Covering a Greasy Patch Set with Lysines: Variants of a Nanobody Against a DUF192 Domain

How does a binder hold a surface that is mostly greasy and aromatic but also carries positive charge? Oily side chains want to be buried against other oily side chains, while a lysine's charged tip wants water or a partner of opposite charge. That is the problem posed by this site on a DUF192 domain-containing protein from Bacillaceae, and the binder facing it is a nanobody. Structures and outcomes here are all computed from models; none is measured in a laboratory.

Target sequence: MPKNSKLELNLTIPFTIKKANTFATRLKGLMFRKKPLIQEGLWITPCNSIHMCFMNFPIDVAFLNKNNQIVKLINNLQPWRFVAPVTDAYSVLELPAGVIEEFKLEIGQILDL
Starting nanobody sequence: EVQLVESGGGLVQPGGSLRLSCAASGRTFSIFLVGWFRQAPGKGRELVASIFVEDGDTYYPDSVEGRFTISRDNAKRMVYLQMNSLRAEDTAVYYCAAGSGETPERPYQYWGQGTQVTVSS

The predicted pose of the binder on its target:
């Protein structure tokens, strides 16, 4: 039996996750939104980079491969910053700031989305 | 190959209102952001309103929030800036701008010639 049972292969975050999978919704993302995410997130696919233009609040970010496995995490990404394309990333999950620490998200975990 | 022409500028008293118009022509299929900027003498250009074309959602900096409203008329290819409760510090040249939004450093690629707004006390 695995010794690392706390490192779940399929982790579900108990938030409402909206999917952005059209050109316009991927471009818009969370732009112009005034209030922070509250128990919700945005799953942008396909996507391997992020820009925070016209954002009003920081977010936590998970970059995922095609199996929804975490390949990169960024805590508290600030407005008006951007992240260059991430190798092996296929999608991006934008979450409320603090969620990575709260749910102990780690590289290698697979998210149930 | 997008052209923007502003109109509606002028002289107005403090507390007054003015409506600016921006007529767009040319190949607008790649335009996802339209906005209004202003530039006071000796200062840089500053964004005062933006609209996302697909959903009509709007963005305002705190300096004009509640006083300025951006809107659009897609049938006429027009974007408007309604300016209420005008103050002396709103005196500036106002520019209409449009772009794709895909380049974070330069989200607006096309600019009008500007229209002068003067708020005289």
């Amino acid at each position: 039996m695995p010794k690392n049972s706390k490192l779940e292969l399929n982790l579900t975050i108990p938030f409402t996750i909206k999917k952005a999978n059209t050109f316009a919704t991927r471009l818009k993302g969370l732009m112009f939104r005034k209030k922070p995410l509250i128990q919700e997130g945005l799953w942008i696919t396909p996507c391997n980079s992020i820009h925070m233009c016209f954002m009003n609040f920081p977010i936590d970010v998970a970059f995922l491969n095609k199996n929804n496995q975490i390949v990169k995490l960024i805590n508290n990404l600030q407005p008006w910053r951007f992240v260059a394309p991430v190798t092996d990333a296929y999608s991006v999950l934008e979450l409320p700031a603090g969620v990575i620490e709260e749910f102990k998200l780690e590289i290698g975990q697979i998210l149930d989305l | 190959e997008v052209q923007l022409v502003e109109s509606g500028g002028g002289l107005v008293q403090p507390g007054g209102s003015l409506r600016l118009s921006c007529a767009a022509s040319g190949r607008t299929f790649s335009i996802f952001l339209v906005g209004w900027f202003r530039q006071a003498p000796g200062k840089g250009r500053e964004l005062v309103a933006s609209i996302f074309v697909e959903d009509g959602d709007t963005y305002y900096p705190d300096s004009v929030e509640g006083r300025f409203t951006i809107s659009r008329d897609n049938a006429k290819r027009m974007v408007y800036l309604q300016m209420n409760s005008l103050r002396a510090e709103d005196t500036a040249v106002y520019y209409c701008a449009a772009g794709s939004g895909e380049t974070p450093e330069r989200p607006y690629q096309y600019w009008g010639q500007g229209t002068q707004v003067t708020v005289s006390s």

Residues are numbered sequentially along each chain. On the target, Phe23, Ala24, Thr25, Leu27 and Lys28 lie in helices, while Met31, Phe32, Lys34, His51, Cys53, Phe54 and Phe82 lie in loops. In the starting model, the binder's Phe52 rests on target Leu27, Lys28 and Phe32, and its Asp55 and Asp57 form salt bridges with Lys28. Each variant below is compared with the template, meaning the best design so far.

Problem: Is G101Y harmful or helpful to the complex with the target? Gly101, in the binder's CDR3, makes only slight contact with target Leu27 and His51.

Solution: Harmful, by prediction, so the starting design remains the template. The model gives Tyr101 no dependable placement. A bulky ring replacing a bare glycine may not fit this loop as it stands.

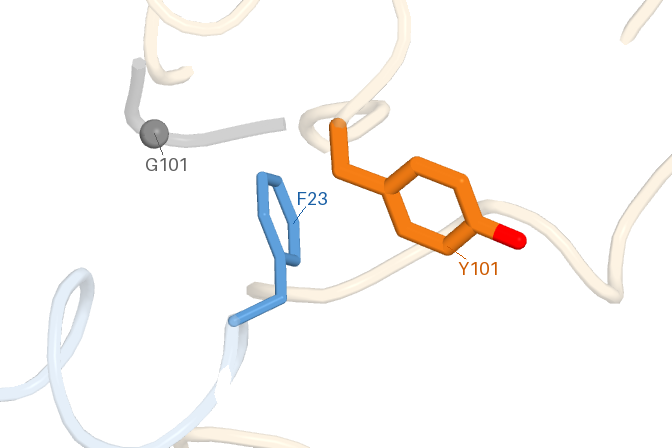
Close-up of G101Y, laid onto the earlier design's pose, near target Phe23, with the old side chain gray, the new one orange and the target's residues blue. Only one of the repeated predictions is pictured each time, with dashes for its possible hydrogen bonds; a bond that most other predictions lack is treated as absent in the text.

Problem: Rate F32G as positive, negative, or null for affinity. The binder's Phe32, in CDR1, sits against target Phe23 and Leu27.

Solution: Null, most likely, and the template is unchanged. Gly32 only grazes those two residues, and the modelled pose shifts. Phe37, Leu47 and Ser50 of the binder gain contacts with target phenylalanines, while Phe52, Asp57 and Tyr59 each lose one. These gains and losses may roughly cancel.

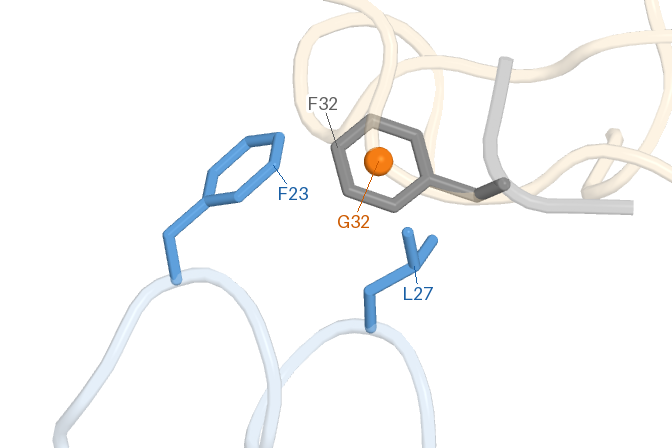
Close-up of F32G near target Phe23 and Leu27.

Problem: Weaker or stronger: the binder with S50T? Ser50, in CDR2, lightly touches target Phe32.

Solution: Stronger, by prediction, and Thr50 joins the template. It now rests firmly on target Phe32, probably because threonine's extra methyl offers more nonpolar surface. The pose also shifts: the backbone of the binder's Tyr60 gains a hydrogen bond to target Lys34, while Phe52 loses its contact with Leu27. The side chain may therefore not be the whole story.

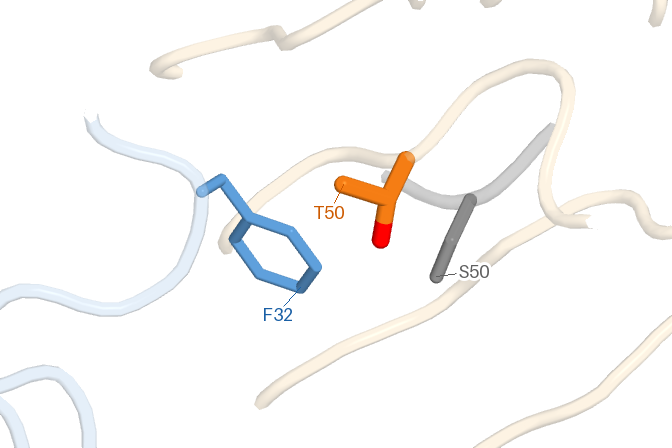
Close-up of S50T near target Phe32.

Problem: Is T50I+F52A+D55A harmful or helpful to the complex with the target? All three sites are in CDR2. Thr50 covers target Phe32, Phe52 covers Lys28 and Phe32, and Asp55 pairs with Lys28 in a salt bridge.

Solution: Harmful, with a large predicted drop; the template stands. No reliable pose remains for any of the three. The set removes an aromatic ring and a negative charge together, a plausible reason for the loss, but the trial cannot divide the blame.

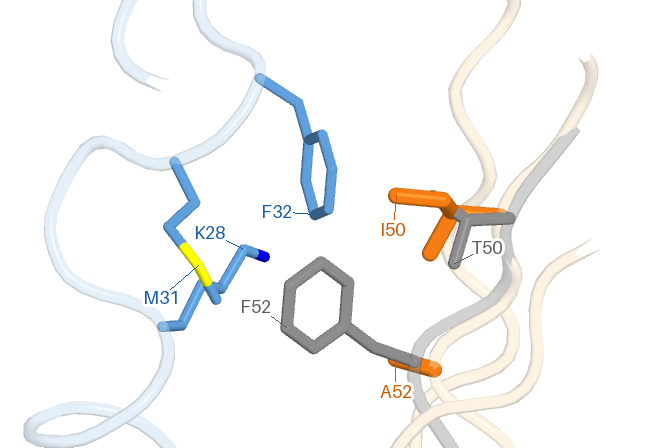
Close-up of T50I and F52A, laid onto the earlier design's pose, near target Lys28, Met31 and Phe32.

Problem: Rate D55L as positive, negative, or null for affinity. Asp55 holds target Lys28 through a salt bridge.

Solution: Positive, most likely, and Leu55 enters the template. The salt bridge is gone, but leucine now lies against target Ala24, Thr25 and Lys28. Nonpolar contact seems to repay the lost charge pair here, perhaps helped by the binder's Asp57, which can still answer the lysine.

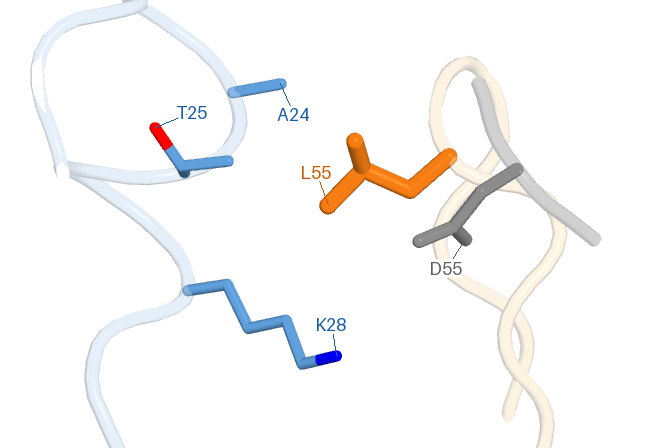
Close-up of D55L near target Ala24, Thr25 and Lys28.

Problem: Weaker or stronger: the binder with F32M+Y59L+E105D? Phe32 touches target Leu27. Tyr59 hydrogen-bonds to Lys28 and covers both it and Phe32. Glu105, in CDR3, leans on His51.

Solution: Much weaker, by prediction, so the template is kept. None of the new residues has a trustworthy position. Two aromatic rings are lost at once, which may matter on so aromatic a surface, though no single substitution can be singled out.

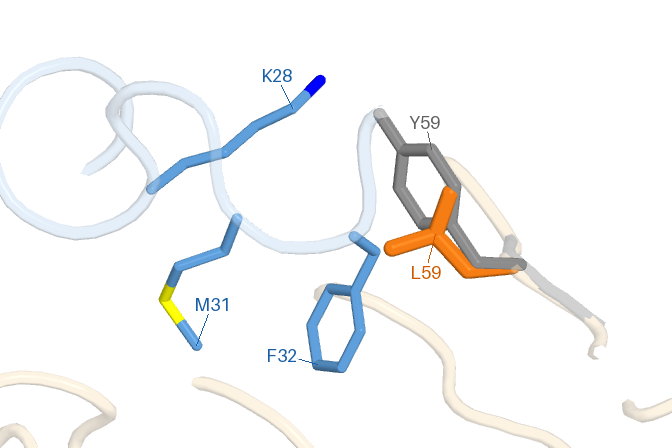
Close-up of Y59L, laid onto the earlier design's pose, near target Lys28, Met31 and Phe32.

Problem: Is F32G+G101Y+P104G harmful or helpful to the complex with the target? Phe32 touches target Leu27, Gly101 barely reaches Leu27, and Pro104 covers Leu27 and His51.

Solution: Helpful, by prediction; all three substitutions are carried forward. Tyr101 now lies across target Phe23, Ala24 and Leu27, while Gly32 and Gly104 make only faint contacts. The binder's Phe52 regains Leu27 and Pro107 gains His51, though Tyr60 loses its hydrogen bond to Lys34. Perhaps the two new glycines leave room for the tyrosine that fared poorly alone in the starting design, but the template has changed too, so this is only a guess.

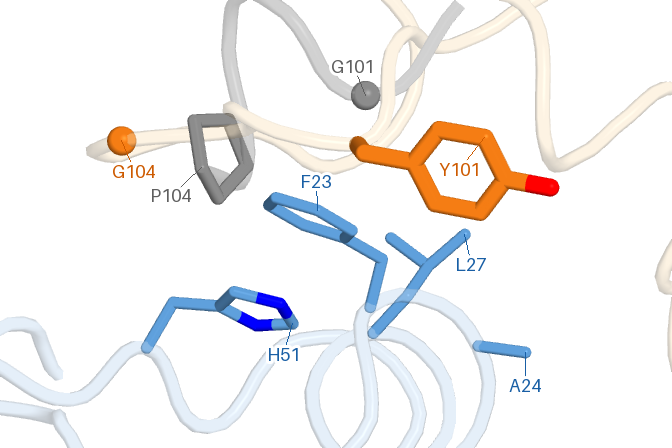
Close-up of G101Y and P104G near target Phe23, Ala24, Leu27 and His51.

Problem: Rate L55D+Y101G+P107L as positive, negative, or null for affinity. Leu55 covers target Ala24 and Lys28; Tyr101 covers Phe23, Ala24 and Leu27; Pro107 covers Met31, His51, Cys53 and Phe54.

Solution: Negative, most likely, and strongly so; the template holds. The model loses confidence in all three positions. Two large nonpolar contacts on the helix are given up together, a likely contributor, but the shares are unknown.

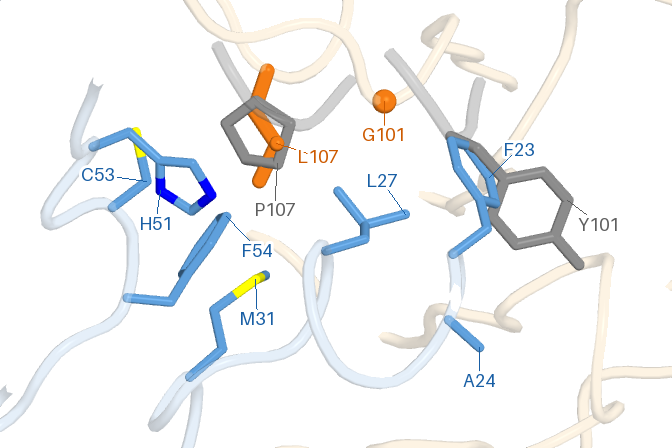
Close-up of Y101G and P107L near target Phe23, Ala24, Leu27, Met31, His51, Cys53 and Phe54.

Problem: Weaker or stronger: the binder with Y59E? Tyr59 hydrogen-bonds to target Lys28 and rests on Phe32.

Solution: Neither, by prediction, and Tyr59 stays in the template. Glu59 keeps the contact with Phe32 but loses the hydrogen bond, and no salt bridge to Lys28 appears in its place. The retained contact may be what matters more here.

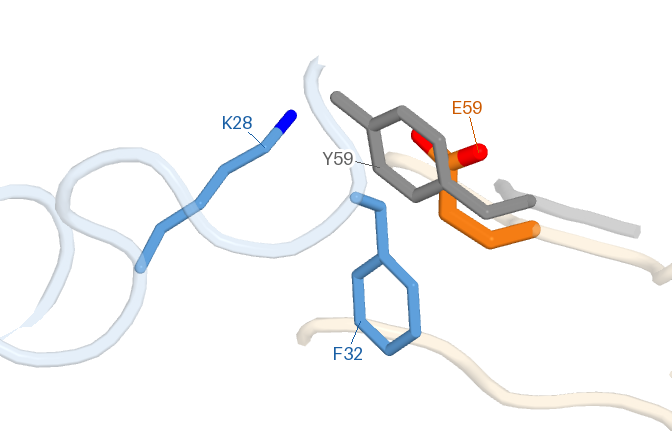
Close-up of Y59E near target Lys28 and Phe32.

Problem: Is Y59K+Y101F+T103S harmful or helpful to the complex with the target? Tyr59 engages target Lys28 and Phe32, Tyr101 covers Phe23, Ala24 and Leu27, and Thr103 touches Leu27.

Solution: Harmful, by a wide predicted margin; the template does not change. No confident placement survives at the three sites. Lys59 puts a positive charge near target Lys28, where repulsion is plausible, yet the other two substitutions could also contribute.

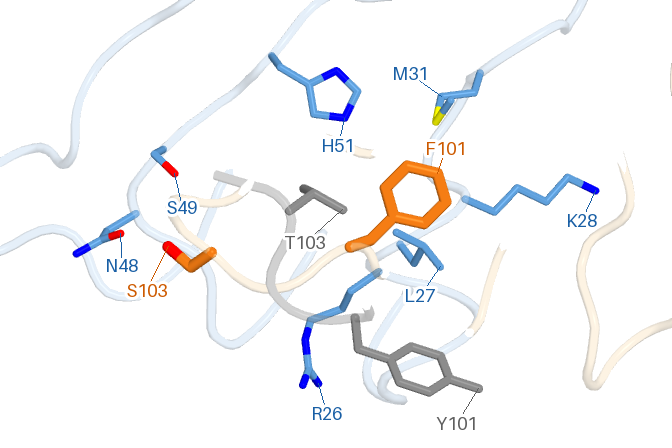
Close-up of Y101F and T103S, laid onto the earlier design's pose, near target Arg26, Leu27, Lys28, Met31, Asn48, Ser49 and His51.

Problem: Rate Y101G+P107L+Y108F as positive, negative, or null for affinity. Tyr101 covers target Phe23, Ala24 and Leu27; Pro107 covers Met31, His51, Cys53 and Phe54; Tyr108 rests on Phe54.

Solution: Negative, most likely, by a large margin, leaving the template as it was. Gly101 merely brushes Leu27, Leu107 drops His51, and Phe108 keeps Phe54. Glu105 also loses Phe82. The missing ring at 101 is the most visible loss, though the trial does not isolate it.

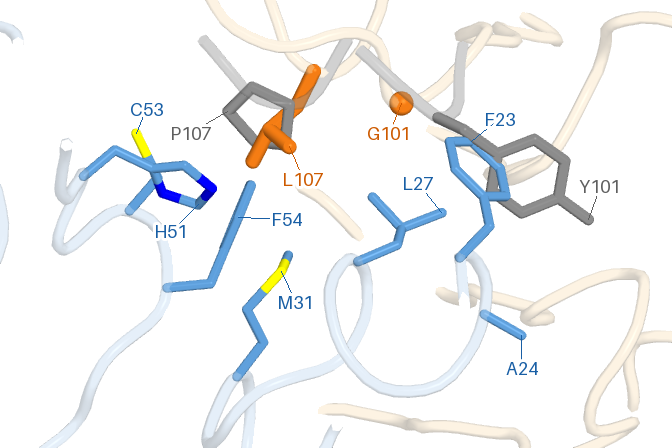
Close-up of Y101G and P107L near target Phe23, Ala24, Leu27, Met31, His51, Cys53 and Phe54.

Problem: Weaker or stronger: the binder with Y108L? Tyr108 rests on target Phe54.

Solution: Much weaker, by prediction, and Tyr108 is retained. Leu108 still meets Phe54, but the binder's Leu47 no longer does. Leucine lacks tyrosine's aromatic ring and hydroxyl, which may count here; the contacts alone hardly explain so large a fall.

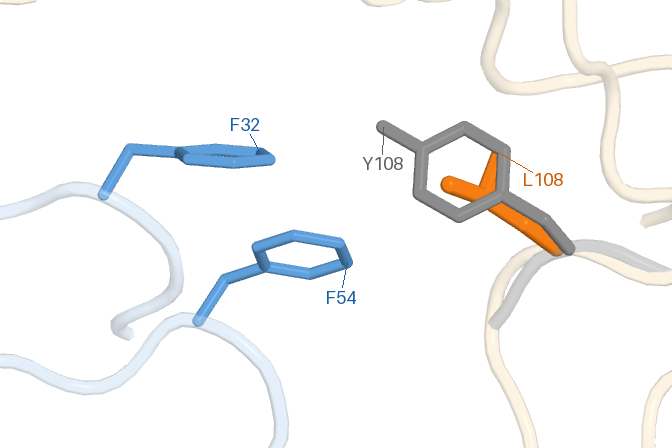
Close-up of Y108L near target Phe32 and Phe54.

Problem: Is F52S harmful or helpful to the complex with the target? Phe52 covers target Leu27, Lys28, Met31 and Phe32.

Solution: Harmful, with a large predicted loss, so Phe52 stays. Ser52 has no dependable pose. A small polar side chain cannot replace the broad nonpolar face of phenylalanine, and with only one substitution made, the effect belongs to this position.

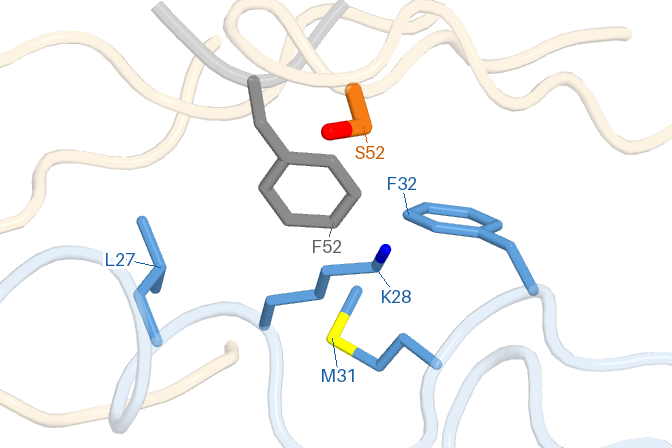
Close-up of F52S near target Leu27, Lys28, Met31 and Phe32.

Problem: Rate G32S+L33V+Y59Q as positive, negative, or null for affinity. Gly32 grazes target Leu27, Leu33 grazes Leu27 and Met31, and Tyr59 hydrogen-bonds to Lys28 while resting on Phe32.

Solution: Negative, most likely, and by a large margin; the template is untouched. All three sites lose a reliable placement. The old contacts at 32 and 33 are slight, so they do not explain the size of the drop, and the cause stays open.

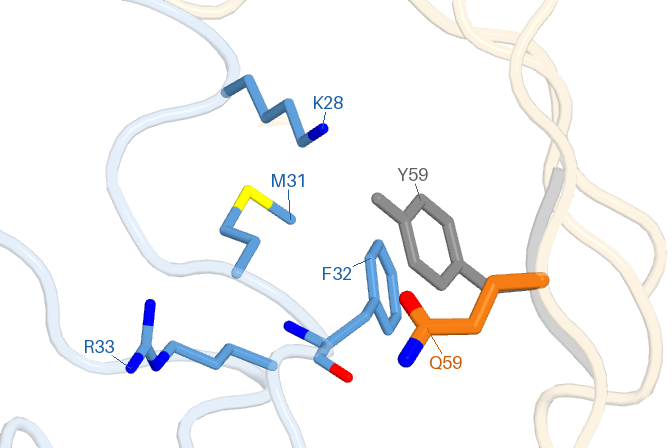
Close-up of Y59Q, laid onto the earlier design's pose, near target Lys28, Met31, Phe32 and Arg33.

Problem: Weaker or stronger: the binder with L55D+Y101L+G104P? Leu55 covers target Ala24 and Lys28, Tyr101 covers Phe23, Ala24 and Leu27, and Gly104 lightly touches His51 and Phe82.

Solution: Much weaker, by prediction, and the template is kept. No confident pose is found for the new residues. Losing leucine's nonpolar contact at 55 and the aromatic ring at 101 may both hurt, but they are not separated here.

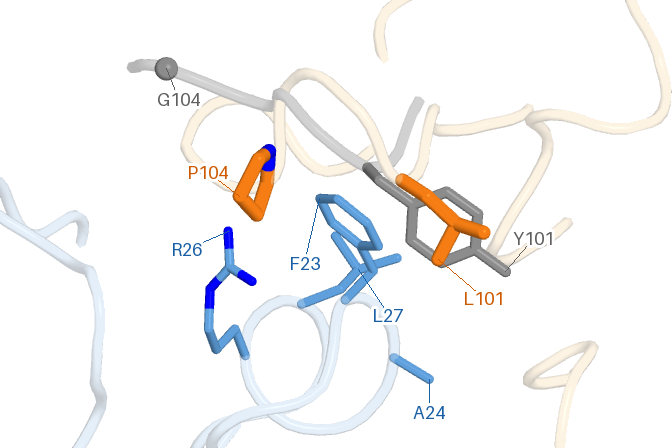
Close-up of Y101L and G104P near target Phe23, Ala24, Arg26 and Leu27.

Problem: Is V53T+G99S+R106P harmful or helpful to the complex with the target? Val53, Gly99 and Arg106 have no steady contact with the target.

Solution: Helpful, by prediction, and all three enter the template. Thr53 and Ser99 still make no steady contact, but Pro106 now sits against target Phe82, a contact that Glu105 gives up. Swapping a charged side chain for a nonpolar one beside an aromatic ring is a reasonable explanation, though the other two may contribute.

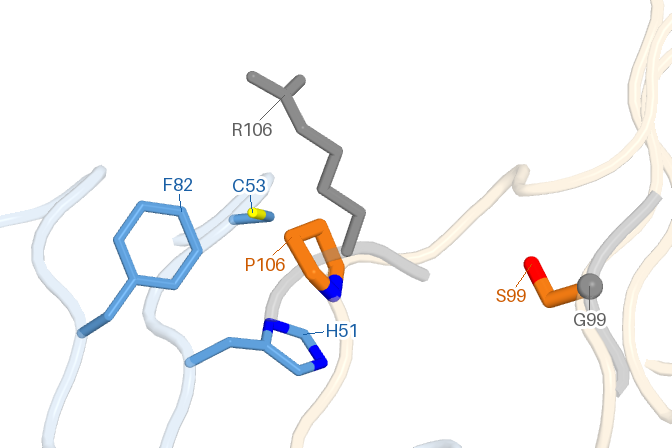
Close-up of G99S and R106P near target His51, Cys53 and Phe82.

This last template is the overall best, predicted to be far better than the starting design, with a confidently modelled interface.

Final nanobody sequence: EVQLVESGGGLVQPGGSLRLSCAASGRTFSIGLVGWFRQAPGKGRELVATIFTELGDTYYPDSVEGRFTISRDNAKRMVYLQMNSLRAEDTAVYYCAASSYETGEPPYQYWGQGTQVTVSS

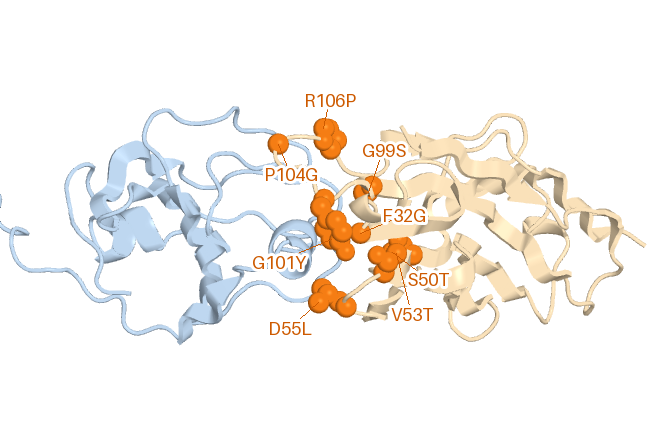
The whole final complex, with the target pale blue, the binder pale orange and the side chains that differ from the start shown as orange spheres.

What does this target want from a binder? The predictions favor broad nonpolar and aromatic cover, with charge used sparingly. Position 52 needs a large aromatic: phenylalanine spans target Leu27, Lys28, Met31 and Phe32, and serine alone is costly. Position 108 favors tyrosine over leucine against Phe54. Position 55 favors leucine over aspartate beside Ala24, Thr25 and Lys28, and position 50 favors threonine over serine against Phe32. At 101, tyrosine covers Phe23, Ala24 and Leu27 in the final design, but it did worse alone in the starting one, so its value seems to depend on its surroundings. Proline at 107 covers Met31, His51, Cys53 and Phe54, and proline at 106 reaches Phe82; both are sensible to keep, though neither was tested alone. Position 59 tolerates glutamate, while lysine, leucine and glutamine appeared only in failing combinations. Asp57 supplies the remaining salt bridge to Lys28 and was never varied. Best avoided, on these predictions, are small polar replacements at 52 and changes that strip several nonpolar contacts at once.